Sequence variants of a minibinder against a Bacillales DinB family protein

The target was a DinB family protein from Bacillales, and the sequence used may represent a single domain of it.

Target sequence: MNKPFLQLYDYHMWANERVWNHLQSLPEGVFLQEVNLGFKSIAEVFGHLAAAEEVWFARIKEESPPSLAARPFANMEAVRQYMSQLQTEHHEYLASVGDMGKVVTYHNTAGEAFQNSISEILQQVVNHGTYHRGNITTMLRHLGHKGIITDYIAFLRV

The site combined helical residues, including His48, Ala52, Val55, Trp56 and Arg59, with loops at Gly38–Lys40 and Ser64–Ala69 and a stretch of strand and loop at His107–Glu112. The binder was a helical minibinder of 88 residues.

Starting sequence: SRPRWRNKSLVPESGEEFYRNLMEAYRDYRAGKASLSEALDYIYAILDAVRRKDDPELLRALYKTVADVLREKFGLTDDEIAFGLRHI

Predicted complex (target, then binder):
Amino acid sequence: MNKPFLQLYDYHMWANERVWNHLQSLPEGVFLQEVNLGFKSIAEVFGHLAAAEEVWFARIKEESPPSLAARPFANMEAVRQYMSQLQTEHHEYLASVGDMGKVVTYHNTAGEAFQNSISEILQQVVNHGTYHRGNITTMLRHLGHKGIITDYIAFLRV
Amino acid sequence: SRPRWRNKSLVPESGEEFYRNLMEAYRDYRAGKASLSEALDYIYAILDAVRRKDDPELLRALYKTVADVLREKFGLTDDEIAFGLRHI
């Protein structure tokens, strides 16, 4: 059964939604405000998150991966629309997987071949999301705004 | 609408064309006509276009050439190269 893995992706979606809601409650300019903390802006972090998840799921599906260039988002409405659709498609795909231990072969961005299970790649997607939501929280505090808690344990206590 | 970081869609026809395009970005960077970030984005767009051709052997060769140029000409560290080229 895939229930623990679906729970992990449910966490990913829940955490994203919390960050999206928080940013939409802030002044509109915060999304594009220059911060230069590894990324130019919060918008660029979301663009990177979307691109990376699309690439990883293409690898899970054994399809040719799309561009890894950060998706260009003008505002949080664009992020929500894009990533909500993406997450719906990914959740449906994960629910359809018979064996999360299935190993896929893919090439990294340098053309080197690797093998990982679908479950390992899912862990990468969720951990990568958590890493960058932490970056967003730090950027918000740097800009003088409140952060948001997205710890996994907070999701489990909902 | 989609933003465009570079107006050229660049799938090089040969290794010579690839190297020429790469060195153009370097020369623009040296001349102050492009920032490091702009040059890296352009170089990455070329690699990204090649990657989508699904030819891993070609990609490995071109990636090595790019990494060598970034290290030797641009003076980047291995971590900066990996970050700039989205090494995943």
């Amino acid at each position: 059964m895939n229930k623990p893995f679906l729970q992990l992706y449910d966490y990913h979606m829940w955490a994203n939604e919390r960050v999206w809601n928080h940013l939409q409650s802030l002044p509109e300019g915060v999304f594009l405000q220059e911060v230069n903390l590894g990324f130019k802006s919060i918008a660029e972090v979301f663009g990177h998150l979307a691109a990376a998840e699309e690439v990883w799921f293409a690898r899970i599906k054994e399809e040719s991966p799309p561009s890894l260039a950060a998706r260009p988002f003008a505002n949080m409405e664009a992020v929500r629309q894009y990533m909500s659709q993406l997450q719906t498609e990914h959740h449906e795909y994960l629910a359809s997987v018979g064996d999360m231990g299935k190993v896929v072969t893919y090439h990294n961005t340098a053309g080197e071949a690797f093998q990982n299970s679908i479950s390992e790649i899912l862990q990468q997607v969720v951990n990568h999301g958590t890493y960058h939501r932490g970056n967003i929280t730090t950027m918000l505090r740097h800009l003088g705004h409140k952060g948001i808690i997205t710890d996994y344990i907070a999701f489990l206590r909902v | 609408s989609r933003p465009r970081w570079r107006n050229k869609s660049l799938v090089p026809e040969s290794g010579e064309e690839f190297y020429r395009n790469l060195m153009e970005a370097y020369r623009d960077y040296r001349a102050g006509k492009a920032s490091l970030s702009e040059a890296l984005d352009y170089i990455y767009a070329i690699l990204d276009a090649v990657r989508r051709k699904d030819d891993p052997e070609l990609l490995r060769a071109l990636y090595k050439t790019v990494a060598d140029v970034l290290r030797e000409k641009f003076g980047l560290t291995d971590d900066e190269i990996a970050f700039g080229l989205r090494h995943i």

All structures and outcomes were computed, so any change in binding described here is a prediction and was never measured. Each design was made by editing the parent, the highest-ranked binder up to that point, and was compared with it.

1. Asp54→Ser, in the loop after binder helix 2, and Leu85→Ala, in helix 4, together scored below the starting sequence and were dropped. Neither binder could be placed reliably on the target, so contacts offered no explanation.

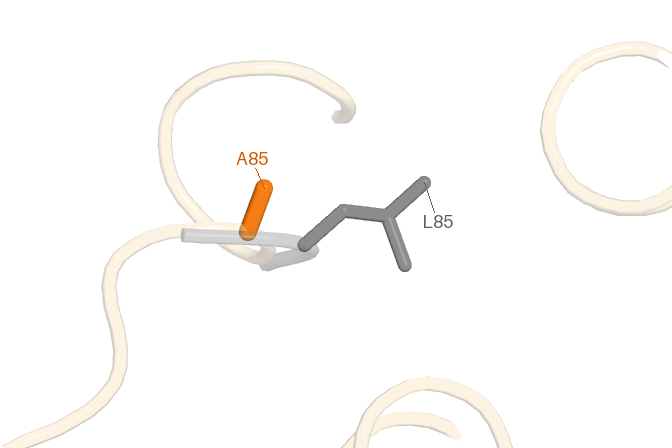
Leu85→Ala with the old binder overlaid on the new pose, the old side chain in gray and the new in orange; target residues, otherwise blue, are too distant to be drawn. Throughout, dashed lines are the polar contacts of just the one model drawn; the description keeps to bonds found in a majority of the models.

2. Leu59→Arg, in helix 3, ranked lower than the starting sequence, which remained the parent. A hydrophobic side chain had become a longer, charged one, but the binding mode was again too uncertain to interpret.

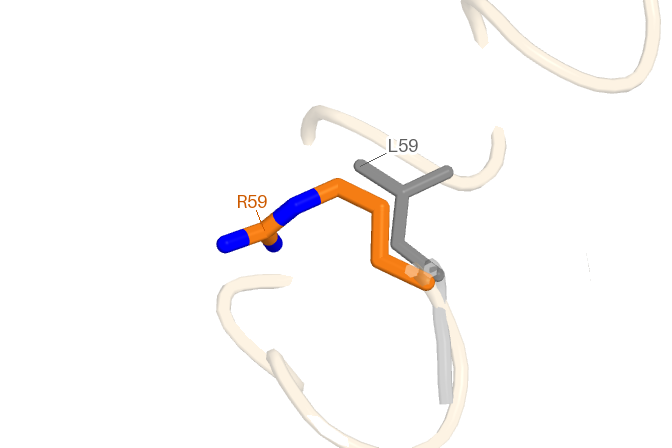
Leu59→Arg with the old binder overlaid on the new pose and no target residue near enough to show.

3. Pro56→Tyr, in helix 3, scored far above the parent and was carried forward. The binder now adopted a well-defined pose, with Tyr56 resting against target His107. Tyrosine offers a broad aromatic face to a histidine ring, and replacing proline also frees the local backbone. Either effect could have contributed.

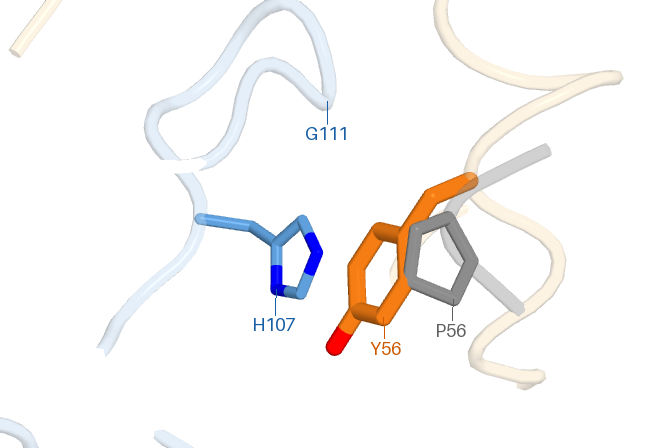
Pro56→Tyr with target His107 and Gly111.

4. Asp54→Glu ranked about level with the parent and was not retained. Whereas Asp54 had made no consistent contact, the longer glutamate hydrogen-bonded to target Ser64 and lay against Pro65. Binder Asp48 gained hydrogen bonds to target Ser67 and the Leu68 backbone, while binder Tyr44 lost its bond to that backbone and its contact with target Thr109. The gains and losses may have offset each other.

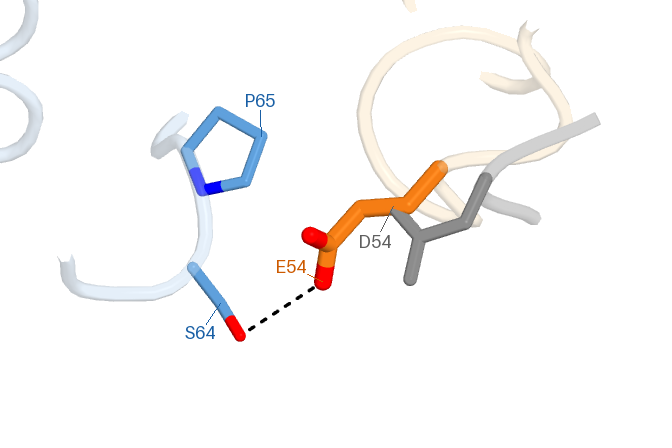
Asp54→Glu with target Ser64 and Pro65.

5. Leu59→Gln, paired with His87→Gln in the C-terminal tail, was disfavored by the calculation. Leu59 had covered target Ala110 and Gly111. Glutamine gave up the Ala110 contact and bonded to the target backbone at Asn108 and Thr109, while binder position 87 stayed marginal to the interface. The new bonds may not have repaid the cost of taking an amide out of water, although the edits were not separated.

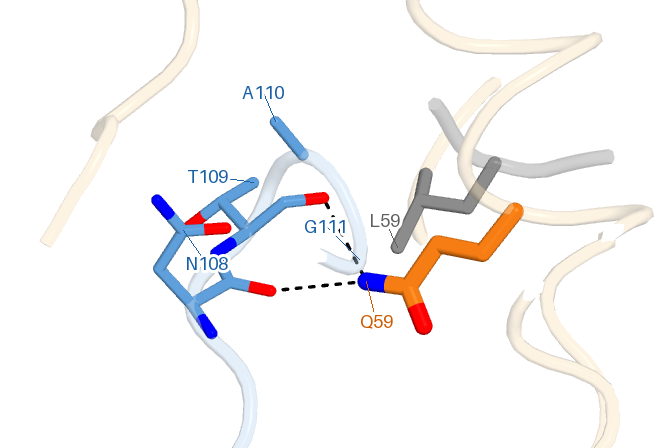
Leu59→Gln with target Asn108, Thr109, Ala110 and Gly111.

6. Arg51→Tyr, in helix 2, combined with Asp54→Glu ranked higher, and this design became the parent. Arg51 had engaged only target Pro65. The tyrosine ring lay against target Pro65, Leu68 and Thr109, and the residue hydrogen-bonded to target Arg59 and the His107 backbone. Binder Glu54 and Asp48 formed the bonds seen in design 4. Since Glu54 alone had been neutral, the gain probably depended on Tyr51, whose ring and hydroxyl suited a partly nonpolar, partly polar spot between target loops.

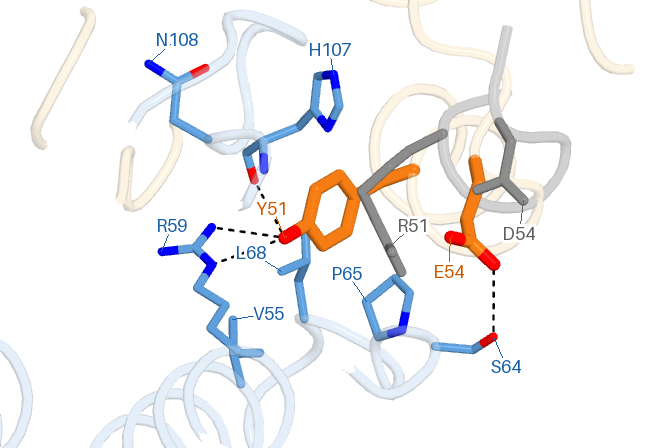
Arg51→Tyr and Asp54→Glu with target Arg59, Ser64, Pro65, Leu68 and His107.

7. With Ser37→Leu in helix 2 and Tyr63→Arg in helix 3, the design scored below the parent. Position 37 still only grazed target Lys40, and arginine met target Ala110 as tyrosine had. Elsewhere, binder Tyr44 let go of target Leu68, and binder Leu59 of target Gly111. Other contacts were gained, however, leaving the cause unclear.

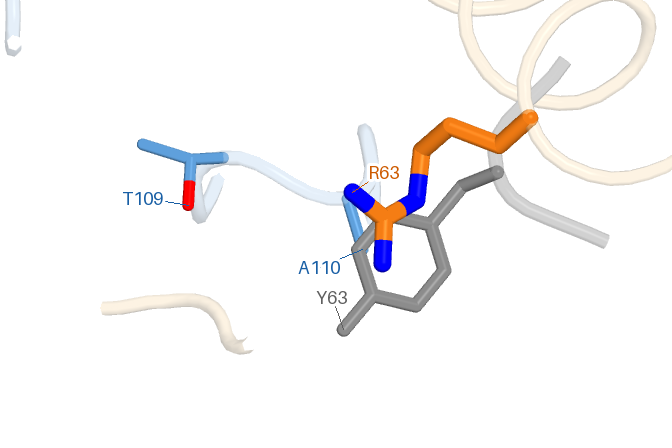
Tyr63→Arg with target Thr109 and Ala110.

8. The calculation disfavored Val50→Pro with Arg52→Gln, both in helix 2. Position 50 had no lasting target contact before or after, and Gln52 preserved the packing against target Pro66 and Ser67. Binder Tyr44 and Tyr51 lost their hydrogen bonds to the target backbone. Proline lacks the amide hydrogen that a helix uses and may have distorted the segment carrying these residues.

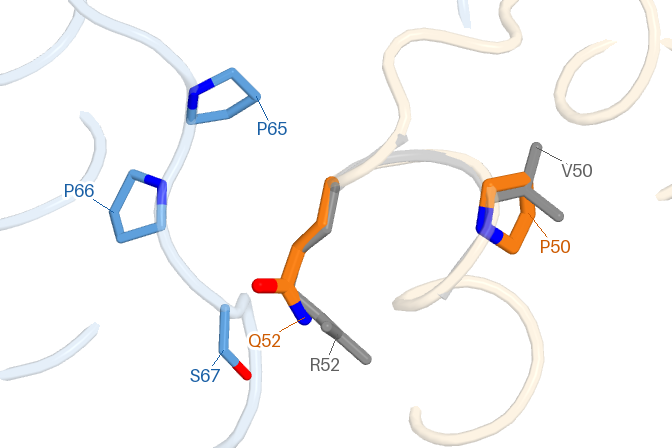
Arg52→Gln and Val50→Pro with target Pro65, Pro66 and Ser67.

9. Glu54→His with Tyr56→His ranked far lower than the parent. His54 stayed against target Ser64 and Pro65 but lost the hydrogen bond to Ser64. His56 still touched target His107 and Gly111 and added a bond to His107, whereas binder Tyr51 lost its bond to that residue's backbone. The smaller, more polar ring at position 56 may have been a poor substitute for tyrosine, but the contacts only partly explained so large a drop.

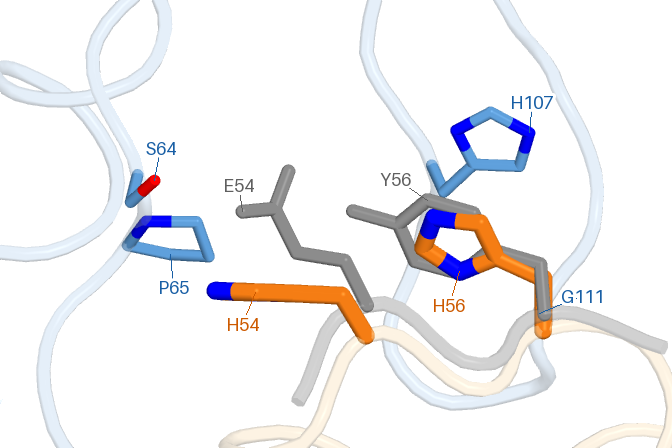
Tyr56→His and Glu54→His with target Ser64, Pro65, His107 and Gly111.

10. Tyr51→His, together with Arg60→His in helix 3, scored below the parent. His51 kept the hydrogen bonds to target Arg59 and His107 but no longer reached Leu68. At position 60, the bond to the target backbone moved from Gly111 to Ala110, and the packing shifted to Glu112. The result was consistent with Tyr51 contributing nonpolar surface as well as hydrogen bonds, though either edit could have been responsible.

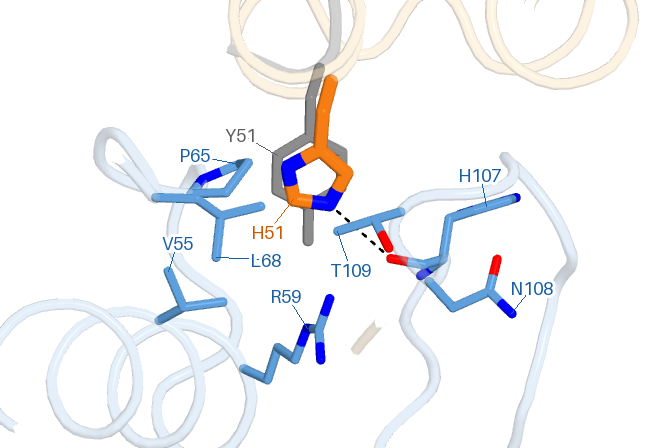
Tyr51→His with target Arg59, Pro65, Leu68, His107 and Thr109.

11. Tyr44→Arg in helix 2 and Val66→Ala in helix 3 were favored by the calculation, and both passed into the new parent. Tyr44 had lain against target Leu68 and Ala69 and bonded to the Leu68 backbone. Arg44 gave up these contacts and sat near target Lys40, a normally unfavorable pairing of positive charges. Position 66 remained without a stable target contact. Binder Ile88 gained packing against target Leu68, but the contacts did not clearly account for the improvement or assign it to either edit.

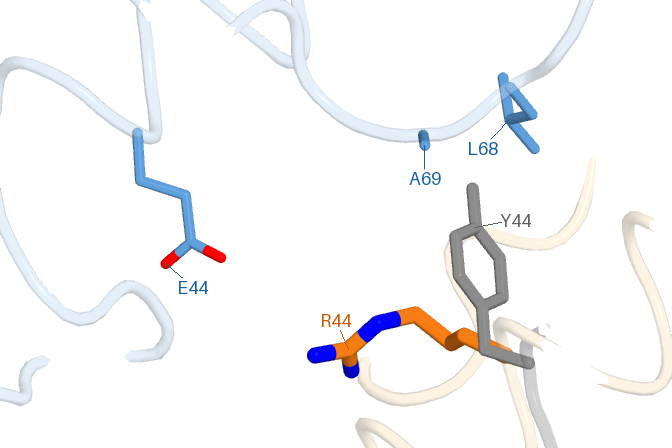
Binder Tyr44→Arg with target Glu44, Leu68 and Ala69.

12. Arg52→Phe with Tyr63→Ile scored far below the parent. Each position kept its target partners, Pro66 and Ser67 for residue 52 and Ala110 for residue 63. Packing was lost between binder Glu54 and target Ser64 and between binder Leu59 and target Thr109. These modest shifts did not explain the size of the decline, which may have reflected hydrophobic replacements at partly exposed positions.

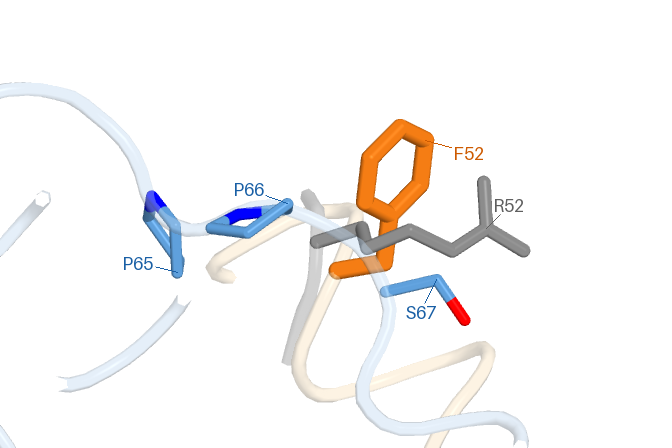
Arg52→Phe with target Pro65, Pro66 and Ser67.

13. Tyr63→Ile, this time with Ile88→Trp at the C-terminus, was strongly disfavored. Ile88 had nestled among target Ala52, Val55, Trp56 and Leu68. Tryptophan lost the Trp56 contact and the backbone-to-backbone hydrogen bond with target Thr109, suggesting that the bulky indole fitted this hydrophobic pocket poorly. Ile63 still touched target Ala110, but given design 12 it could also have caused much of the loss.

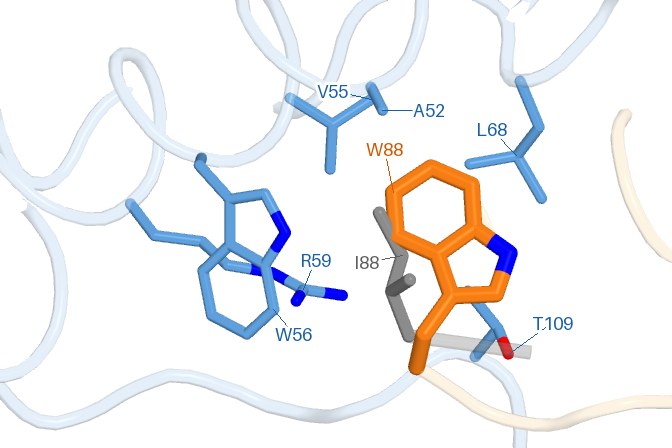
Ile88→Trp with target Ala52, Val55, Trp56, Arg59, Leu68 and Thr109.

14. Leu59→Tyr and the tail edit Arg86→Ile gave a design that ranked far lower. Tyr59 retained leucine's packing along target Thr109–Gly111 and added a bond to the Thr109 backbone. Arg86 had bonded to the backbone of target Gly38 and lain against Phe39 and His48; Ile86 replaced all of this with a main-chain bond to target Thr109. The salt bridge from binder Asp41 to target Lys40 also disappeared. Release of the target's Gly38–Lys40 loop was a plausible cause, although the added bulk at position 59 could not be excluded.

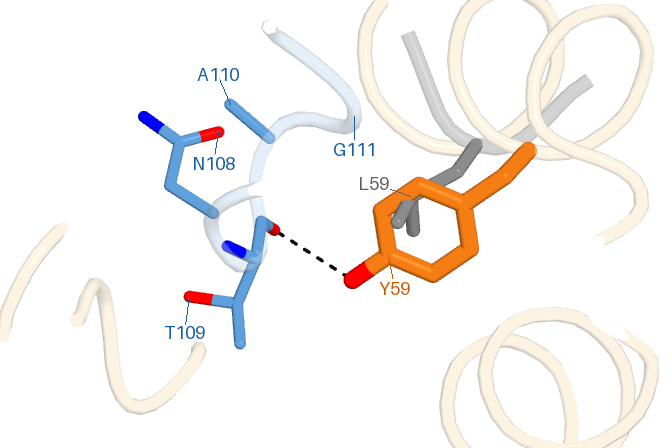
Leu59→Tyr with target Asn108, Thr109, Ala110 and Gly111.

15. Leu59→Thr with Arg60→Lys scored about the same as the parent, which was kept. Thr59 lost contact with target Thr109 but still covered Ala110 and Gly111. Lys60 stayed against target Gly111 without arginine's hydrogen bond, and binder Tyr51 gained packing on target His107 and Asn108. A compact residue at 59 and a long cationic one at 60 appeared sufficient here.

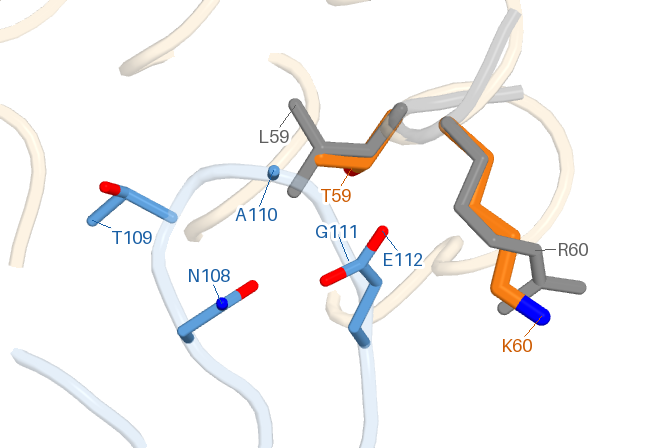
Leu59→Thr and Arg60→Lys with target residues Asn108 to Glu112.

16. Phe83→Ile in helix 4, made with Arg86→Gly, ranked lower than the parent. Phe83 had rested on target Gly38 and Phe39, whereas isoleucine found no regular partner. Glycine bonded through its backbone to target Thr109 but lost arginine's contacts with Gly38, Phe39 and His48. As in design 14, the salt bridge to target Lys40 was lost, again suggesting that this loop was best engaged by long or aromatic side chains.

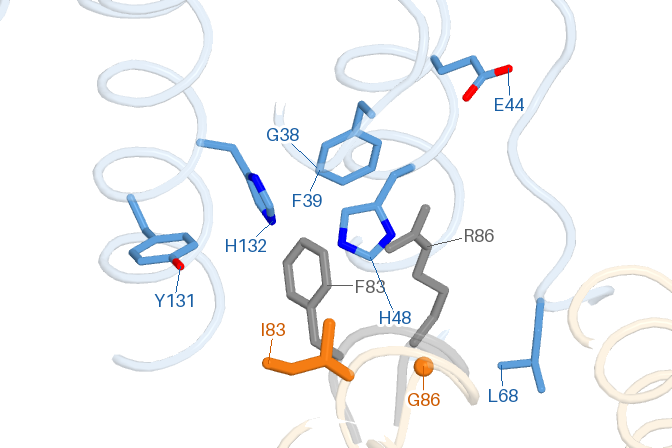
Arg86→Gly and Phe83→Ile with target Gly38, Phe39, Glu44, His48, Leu68, Tyr131 and His132.

17. Asp48→Thr in helix 2, combined with Glu54→Arg, was disfavored. Threonine only brushed the target loop where Asp48 had bonded to Ser67 and the Leu68 backbone. Arg54 kept contact with target Pro65 but lost Ser64. Carboxylates readily accept hydrogen bonds from serine hydroxyls and backbone amides, so removing them probably loosened the predicted hold on this loop.

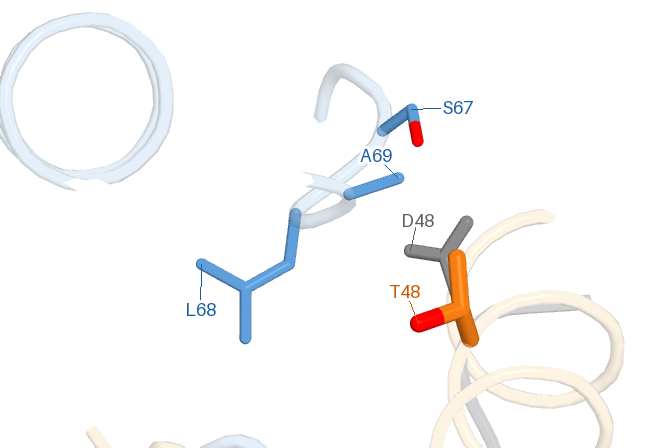
Asp48→Thr with target Ser67, Leu68 and Ala69.

18. Glu54→Trp with Ile88→Trp scored far below the parent. Trp54 lay against target Ser64 and Pro65 without glutamate's hydrogen bond. Trp88 kept its backbone bonds this time and reached target His48, but again lost target Trp56, and binder Arg86 lost its bond to target Gly38. Both designs containing Trp88 thus fell sharply, which pointed to a size limit in the pocket, although this edit was never tested alone.

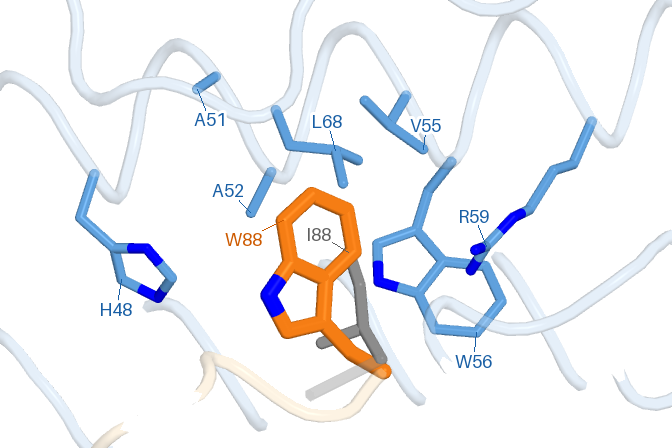
Ile88→Trp with target His48, Ala52, Val55, Trp56, Arg59 and Leu68.

Design 11 was the best overall. It carried Tyr44→Arg, Arg51→Tyr, Asp54→Glu, Pro56→Tyr and Val66→Ala, ranked far higher than the starting sequence and had a confidently predicted interface.

Final sequence: SRPRWRNKSLVPESGEEFYRNLMEAYRDYRAGKASLSEALDYIRAILDAVYRKEDYELLRALYKTAADVLREKFGLTDDEIAFGLRHI

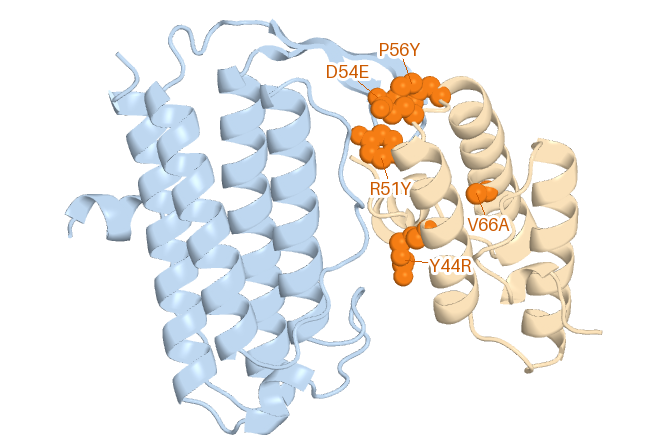
The final complex, with the target in pale blue, the binder in pale orange and side chains that differ from the start as orange spheres.

Against this target, the predictions most clearly favored tyrosine at binder position 56, against target His107, and at position 51, linking target Arg59, Pro65 and the His107–Thr109 segment. Evidence from paired edits also favored a branched aliphatic residue, Ile88, in the pocket lined by target Ala52, Val55, Trp56 and Leu68. It further supported aromatic Phe83 and long, cationic Arg86 beside target Gly38 and Phe39, and carboxylates at binder positions 48 and 54 facing target Ser67 and Ser64, although Glu54 alone brought no gain. Along target Ala110 and Gly111, the binder pairs Leu59 with Arg60 and Thr59 with Lys60 served about equally, and every design that replaced Tyr63 ranked lower.

The calculation disfavored designs with tryptophan at binder position 88, histidine at 51 or 56, arginine, glutamine or tyrosine at 59, proline within helix 2, or replacement of Arg52 or Arg86. Most of these edits had a partner, so their individual costs remained uncertain. An added hydrogen bond did not by itself signal stronger predicted binding.